Designing a nanobody against a Paenibacillus acetyltransferase

A tryptophan in a loop, next to a proline, is the most distinctive residue of the site studied here. Its broad indole ring can both cover nonpolar groups and donate a hydrogen bond. It belongs to our target, an acetyltransferase from Paenibacillus, and the rest of the site lies mostly on β-strands.

Target sequence: MRFVIEEDRGAFIFEDEKSRKRIGLIMYSIVNRDGIFPWKTIFHELERSLFQEDGRFVEIFQLWVAPEYRRSGIATKLKLKLEELAKTNDVNLIYTHTEEKNKHVIELNEKLGYRIVRRGPIWDEIVRVSLIKQLQ

Starting nanobody: QVQLQESGGGLVQAGGSLRLSCAASGSTIFLYAMGWYRQAPGKEREFVAGIRIDGSTKYADSVKGRFTISRDNDTVYLQMNSLKPEDTAVYYCAAHIRDYLSPNVIADYWGQGTQVTVSS

Predicted starting complex, target first:
């Protein structure tokens, strides 16, 4: 598993060792709920009390596993690795969203301790489910 | 920091084709959603085509079936076929920190632009 960081965003990447093909990745940022966002977001719709005092949280903005490697536990490994990173950075909240139709993704997140906090469009008309996990 | 450079613009007659390229440096381009935007004189910049990190694509209605976005490790392409005078614009390559490819989303990094002119 390879880790890449560029400023305040990072990625954990699973690669096939021989071919160097990506088989899975998770991309994240540490963001501040009290900040201004140049992209469409719903973070200010969420209760401020959900966030730690300094407002920092982890936003997952990409989780991808190659189709031939799905159901192999890679997504779970990537999410758990990101939780370790969040704790190392003194961040206790992780946010993610997915399309409402992705029921297996929603179920996986709930199994991993995420809970739904919002349902609705974010940047387009597609309905998405927003989930958070409180660490500790 | 991502630095983007477009190439492949020029003058072409209506019905013709052009292929735009966008080279990236200073970062790993495949960690970004990539887009092409255009701006005609006196008009607002508009979304043309985008390619997400997973390879899925999105097109503006005005270019569907005529334009194709693709990429390799270091370069994003826009193949433009059946060009019309209304396609005349400066075309910009752009990188998105988030995987949001929508007319309502402002890209985070921009190239300098390349002129495409389609004559009657």

Every structure and outcome below comes from prediction, and no binding has been measured. Residues are numbered sequentially along each chain, not by an antibody scheme. All swaps are in the nanobody's binding loops, CDR1 to CDR3, and each design is made from, and compared with, the best design so far. The starting nanobody has no reliably modelled position on the target.

Design 1. Leu31Glu + Tyr32Arg is predicted to be deleterious. Two neighboring CDR1 side chains, one aliphatic and one aromatic, become charged. Neither version docks convincingly, so there are no contacts to explain the result.

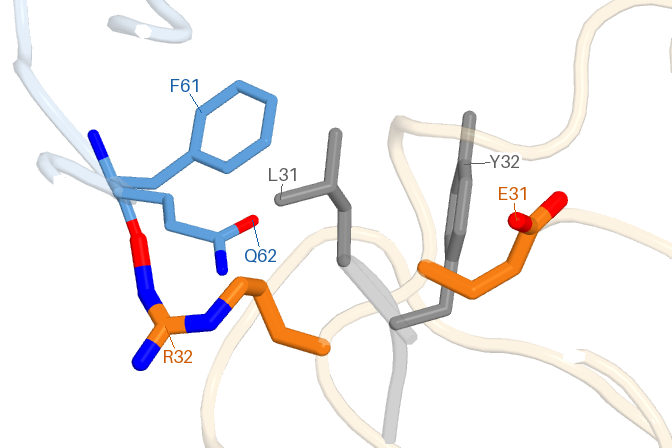
Leu31Glu + Tyr32Arg near target Phe61 and Gln62, with the old binder laid onto the new pose; in all close-ups, old side chains are gray, new ones orange and target residues blue. Dashes in these pictures mark polar contacts in a single prediction; the text goes by what most predictions agree on, which may be fewer bonds.

Design 2. Ser27Arg + Arg98Lys gives a poorer predicted binder. CDR1 gains a positive charge, while CDR3 keeps one but loses a guanidinium group. The placement remains too uncertain to suggest a cause.

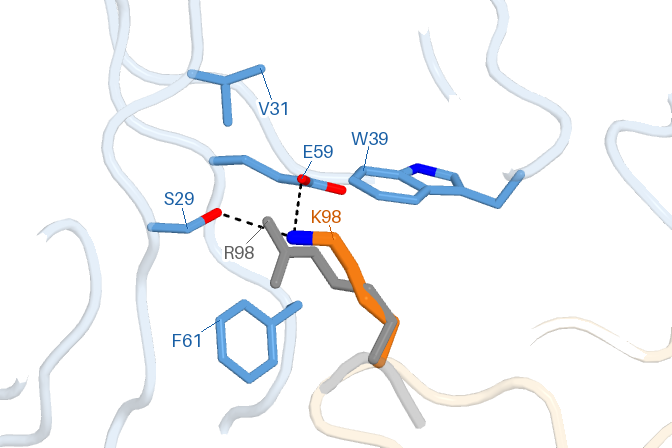
Arg98Lys with target Ser29, Trp39, Glu59 and Phe61.

Design 3. With Tyr32Phe + Tyr100Gly, predicted affinity falls. CDR1 loses a hydroxyl and CDR3 a whole aromatic side chain, again with no dependable interface to interpret. The starting nanobody remains the best design so far.

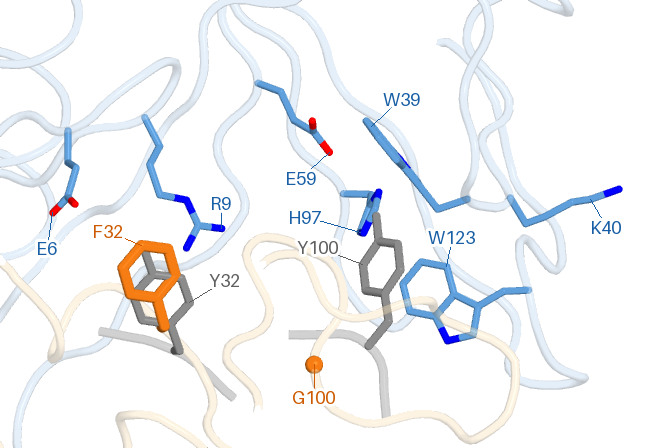
Tyr32Phe + Tyr100Gly with target Glu6, Arg9, Trp39, Glu59 and Trp123.

Design 4. Ile53Trp + Ile97Phe is predicted to stabilize the complex, and a well-defined binding mode appears. In CDR2, Trp53 lies against target Arg22, Leu25 and Trp64. In CDR3, Phe97 rests on target Arg9, Gly10, Met27 and Phe61. Flat rings plausibly cover these largely nonpolar patches better than branched isoleucines, especially where a glycine leaves room. The two swaps cannot be credited separately, and both are carried forward.

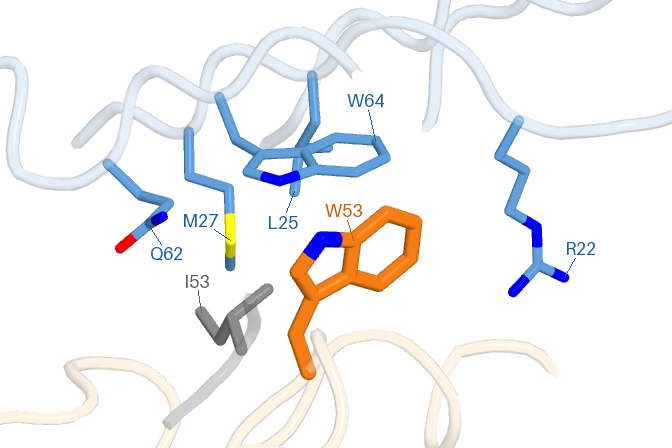
Ile53Trp with target Arg22, Leu25 and Trp64.

Design 5. Pro103Gly + Ile106Leu is predicted to be beneficial. Position 103 has no lasting target contact either way, and Leu106 meets target Pro38 as isoleucine did. Elsewhere, the binder's Asp54 gains contact with target Trp64, while its Tyr100 leaves target Trp123. Glycine may let CDR3 settle more comfortably, but the contacts offer no clear explanation. This becomes the best design so far.

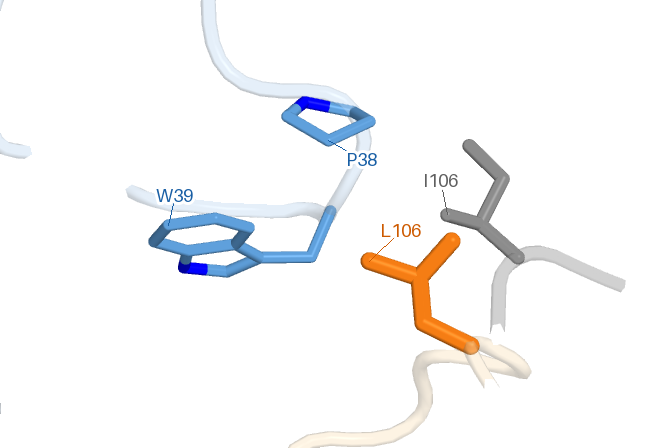
Ile106Leu beside target Pro38 and Trp39.

Design 6. Arg98Asp + Gly103Ser is predicted to weaken binding sharply, and the nanobody can no longer be placed reliably. Its Arg98 had formed a salt bridge with target Glu59, hydrogen-bonded to target Ser29 and lain against target Trp39 and Phe61. Aspartate is much shorter and would bring negative charge toward that glutamate. Since Gly103 had no persistent contact, the charge reversal is the likelier cause.

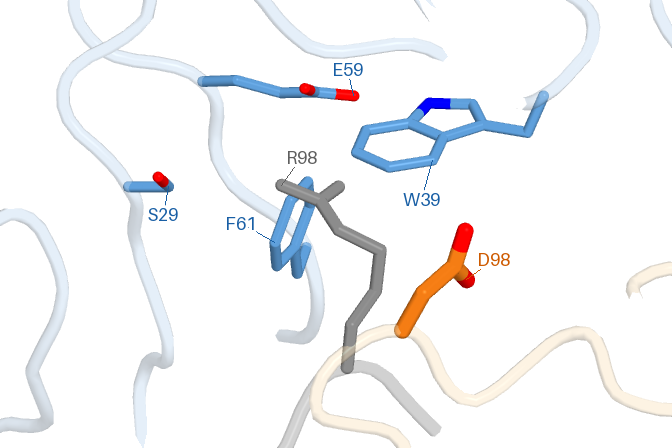
Arg98Asp with target Ser29, Trp39, Glu59 and Phe61.

Design 7. Phe30Tyr + Phe97Leu + Ser102Asp yields a much poorer predicted binder, without a trustworthy docked position. All three original side chains touched the target: Phe30 at Arg2, Ile13 and Arg22, Phe97 at the patch around Gly10, and Ser102 at Trp123. An added hydroxyl, a lost ring or a charge beside an indole could each contribute.

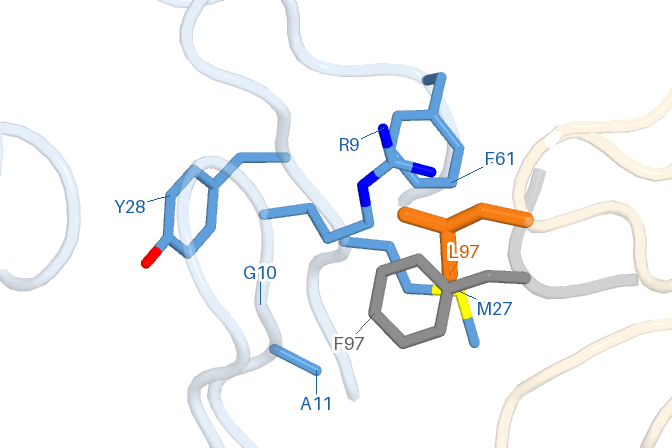
Phe97Leu with target Arg9, Gly10, Met27 and Phe61.

Design 8. Predicted affinity falls with Phe30Leu + Asp99Arg + Leu106Gly. Leu30 only grazes the surface that phenylalanine covered, and Gly106 gives up target Pro38. Arg99 reaches target Trp123, which aspartate did not. The whole nanobody shifts, drawing its Leu31 and Trp53 onto target Met27 and its Phe97 off target Gly10. Shrinking two nonpolar side chains probably costs more than the new contacts return.

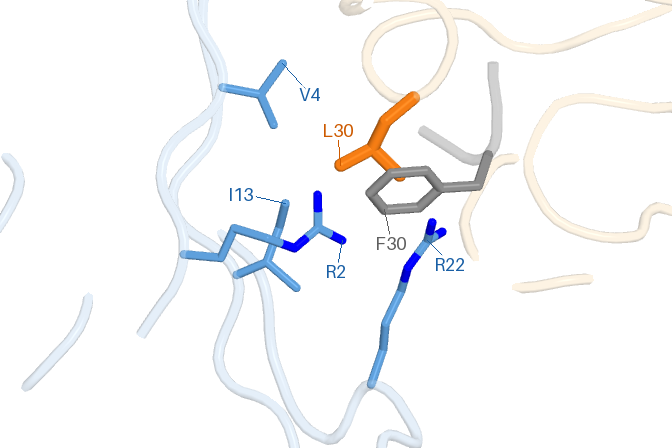
Phe30Leu with target Arg2, Ile13 and Arg22.

Design 9. Phe30Leu + Asn104Asp is predicted to destabilize the complex. Leu30 keeps target Ile13 and Arg22 but misses Arg2, while Asp104 loses the contact asparagine made with target Trp39. In CDR2, Trp53 trades target Arg22 for Gln62, and Asp54 leaves target Trp64. A new hydrogen bond from the binder's Tyr109 to target Glu6 apparently does not compensate.

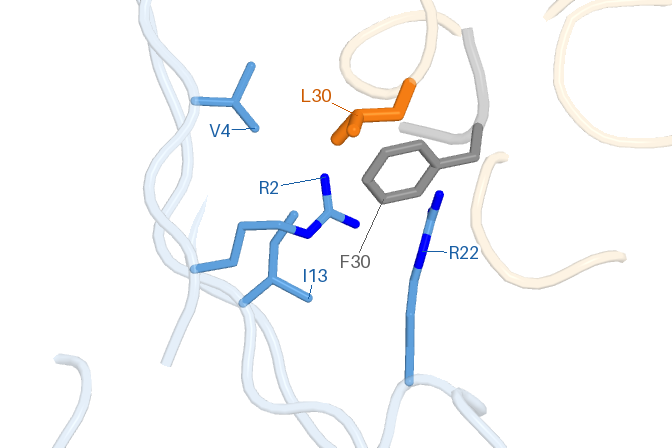
Phe30Leu with target Arg2, Val4, Ile13 and Arg22.

Design 10. Thr28Ile + Leu31Asn is predicted to be strongly deleterious, and the binding mode becomes uncertain. Thr28 had touched target Val4 and hydrogen-bonded to target Glu6, a bond isoleucine's side chain cannot make. Leu31 had covered target Val4, Ala11 and Ile13, a hydrophobic patch ill suited to an amide. Either mismatch in CDR1 could explain the loss.

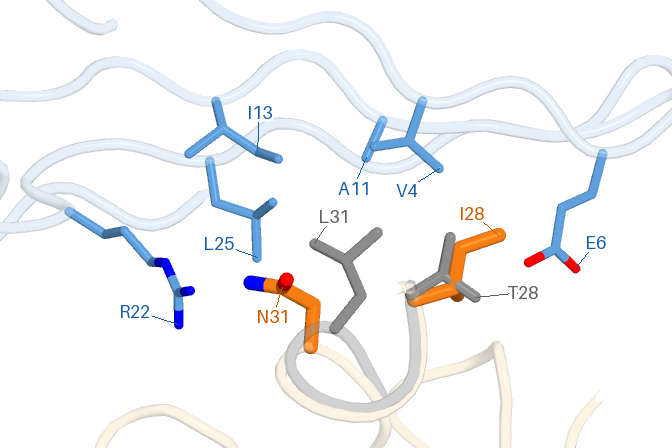
Thr28Ile + Leu31Asn near target Val4, Glu6, Ala11 and Ile13, with the variant laid onto the earlier design's pose.

Design 11. Arg98Tyr + Leu101Arg + Asn104Asp is predicted to weaken binding. Tyr98 preserves the hydrogen bond to target Ser29 and the contacts with target Trp39 and Phe61, but cannot form the salt bridge to target Glu59. Arg101 loses leucine's faint contact with target Trp123, and Asp104 merely brushes target Trp39. The binder's Leu31 also leaves target Ile13. Charge may therefore matter at position 98, though several things change together.

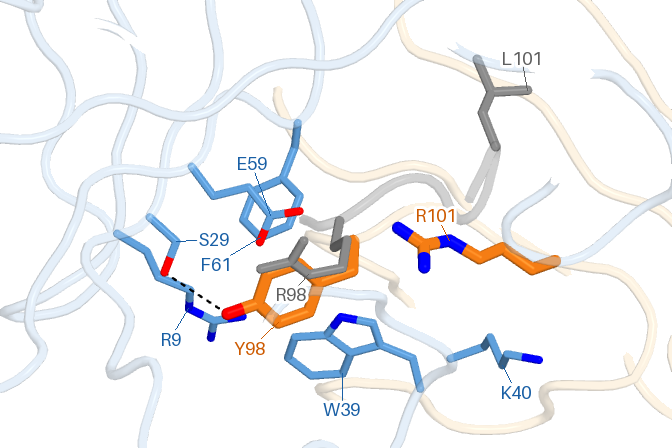
Arg98Tyr + Leu101Arg with target Ser29, Trp39, Glu59 and Phe61.

Design 12. Phe30Leu + Asp54Lys makes a poorer predicted binder. Leu30 has only a light hold on target Arg2, Ile13 and Arg22, and neighboring Leu31 loses target Ile13. Lys54 skims target Gln62, whereas aspartate rested on target Trp64. The bond from the binder's Tyr109 to target Glu6 reappears. Every design with Leu30 so far has fared worse, suggesting a preference for the larger ring, although this swap is never made alone.

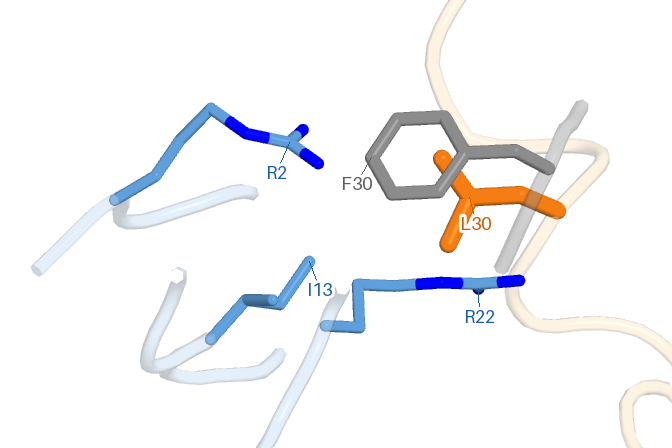
Phe30Leu with target Arg2, Ile13 and Arg22.

Design 13. Ser102Ala + Asn104His is predicted to be neutral. Ala102 still touches target Trp123 and His104 still touches target Trp39, though the binder's Trp53 slips off target Arg22. These CDR3 positions seem to tolerate modest changes that preserve their contacts. Design 5 remains the best design so far.

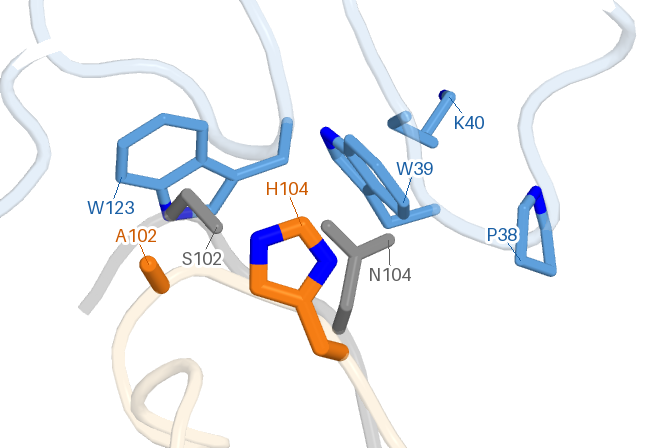
Ser102Ala + Asn104His with target Pro38, Trp39 and Trp123.

Design 14. With Asp99Glu + Val105Leu, predicted affinity rises substantially. Glu99, one methylene longer than aspartate, now reaches target Gln62. Position 105 makes no sustained contact before or after. The broader change is at the binder's Tyr100, which gains a hydrogen bond to target Trp39 and contacts with target His97 and Trp123. One or both swaps may reshape CDR3 so that this ring seats better. Both are kept.

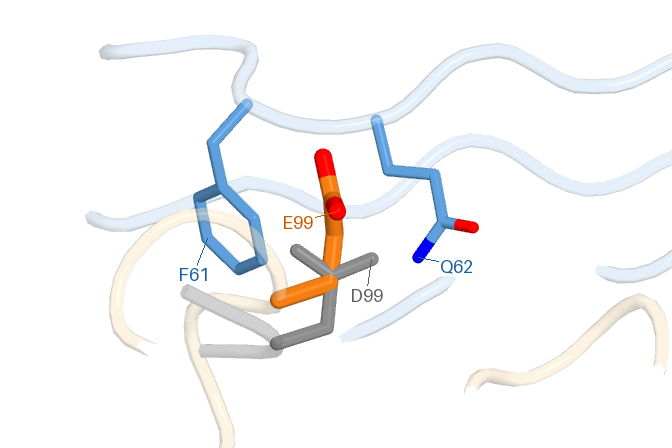
Asp99Glu beside target Phe61 and Gln62.

Design 15. Arg52Tyr + Ser102Leu + Leu106Phe is predicted to strengthen binding. Positions 52 and 102 now lack lasting target contacts with either side chain. Phe106 takes over leucine's place against target Pro38 and Trp39, a pair of rings that should suit an aromatic partner. The binder's Glu99 adds a hydrogen bond to target Gln62, while its Arg98 comes close to target Arg9, a potentially repulsive pairing. No single swap can be credited, and all three pass into the best design so far.

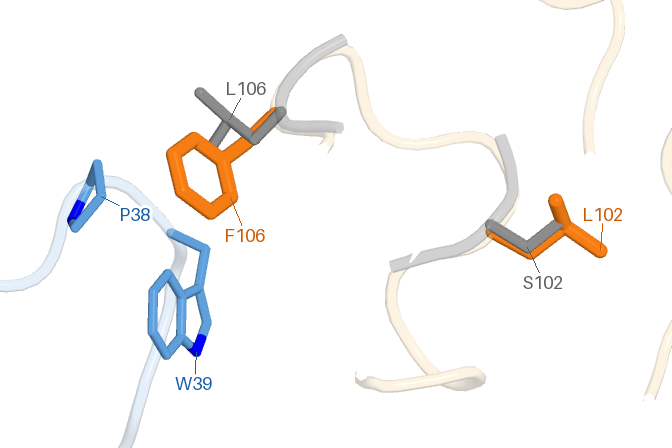
Ser102Leu + Leu106Phe with target Pro38 and Trp39.

Design 16. Phe97Tyr + Arg98Thr is predicted to destabilize the complex severely. Tyr97 retains most of phenylalanine's contacts and adds hydrogen bonds to the backbone of target Gly10 and Tyr28. Thr98, however, keeps only target Phe61, losing Glu59, Ser29 and Trp39. The binder's Tyr100 also loses its bond to target Trp39. The missing arginine network probably outweighs the new bonds, and Tyr97 itself cannot be judged.

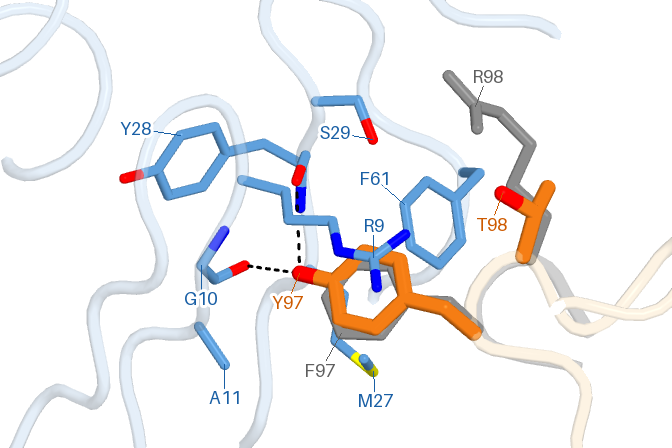
Phe97Tyr + Arg98Thr with target Gly10, Tyr28, Ser29 and Phe61.

Design 17. Predicted affinity falls steeply with Asp54Asn + Arg98Leu. Asn54 drops the contact with target Trp64. Leu98 still lies against target Trp39 and Phe61 but has no polar group for target Ser29 or Glu59, and the binder's Tyr100 again loses its bond to target Trp39. Nonpolar contact appears insufficient at position 98, even with the repulsion from target Arg9 removed.

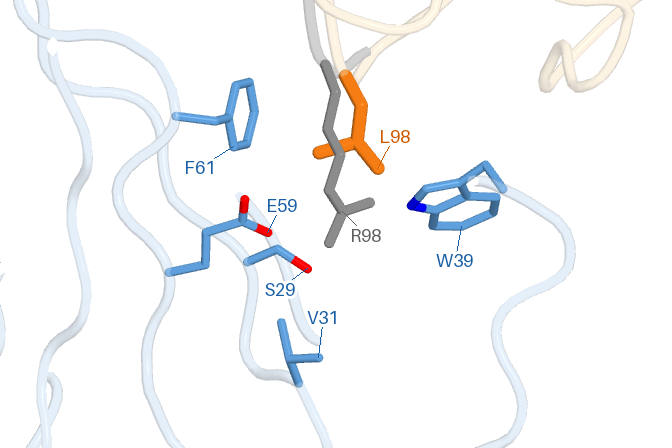
Arg98Leu with target Ser29, Trp39, Glu59 and Phe61.

Design 18. Arg98His + Glu99Leu is predicted to be deleterious. His98 keeps the bond to target Ser29 and the contact with target Phe61, but loses target Glu59 and Trp39. Leu99 touches target Gln62 without glutamate's hydrogen bond, and the binder's Tyr100 once more loses its bond to target Trp39. As with Tyr98, retaining the serine bond accompanies a milder loss, though the partner swaps blur the comparison.

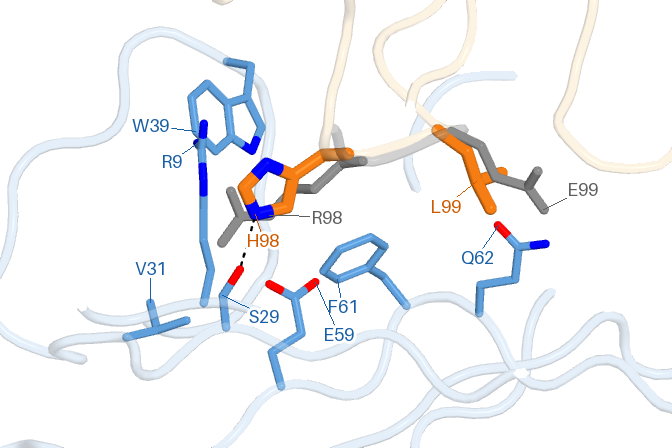
Arg98His + Glu99Leu with target Ser29, Glu59, Phe61 and Gln62.

The best design overall is design 15, a far better predicted binder than the start, with a confidently modelled interface. It carries Arg52Tyr + Ile53Trp + Ile97Phe + Asp99Glu + Ser102Leu + Pro103Gly + Val105Leu + Ile106Phe.

Final nanobody: QVQLQESGGGLVQAGGSLRLSCAASGSTIFLYAMGWYRQAPGKEREFVAGIYWDGSTKYADSVKGRFTISRDNDTVYLQMNSLKPEDTAVYYCAAHFREYLLGNLFADYWGQGTQVTVSS

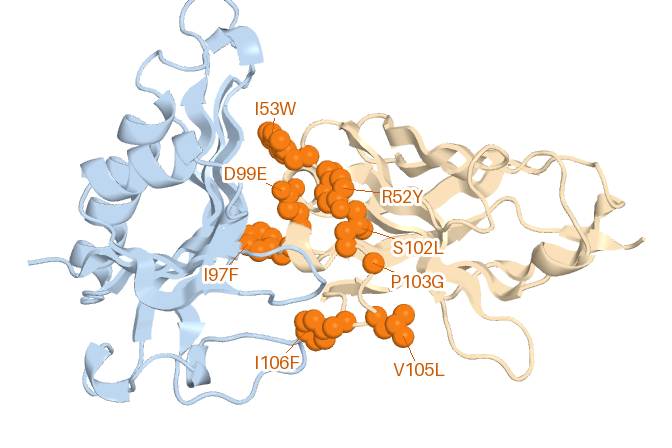
The final complex, with the target pale blue, the binder pale orange and side chains that differ from the start shown as orange spheres.

What does this target want from a binder? The predictions favor aromatic rings on its nonpolar patches: the binder's Phe97 over target Gly10, Met27 and Phe61, Trp53 against target Leu25 and Trp64, Phe30 on target Ile13 and Arg22, and Phe106 against target Pro38 and Trp39. They also favor a long, positive, hydrogen-bonding side chain at 98, where arginine links target Glu59 and Ser29. Beside it, Glu99 bonds to target Gln62, and Tyr100 to target Trp39 and Glu59.

In CDR1, the modelled interface favors a hydrophobic residue at 31 and hydroxyl groups at 28 and 32, which bond to target Glu6. The binder's Tyr32 and Asp108 also engage target Arg9, the latter through a salt bridge.

The predictions argue against replacing Arg98, shrinking the residues at 30 or 106, putting polar groups at 31 or aspartate at 104, and giving up Asp54's contact with target Trp64. Because every design combines swaps, these preferences are inferences, best supported where the pattern recurs, as it does at positions 98 and 30.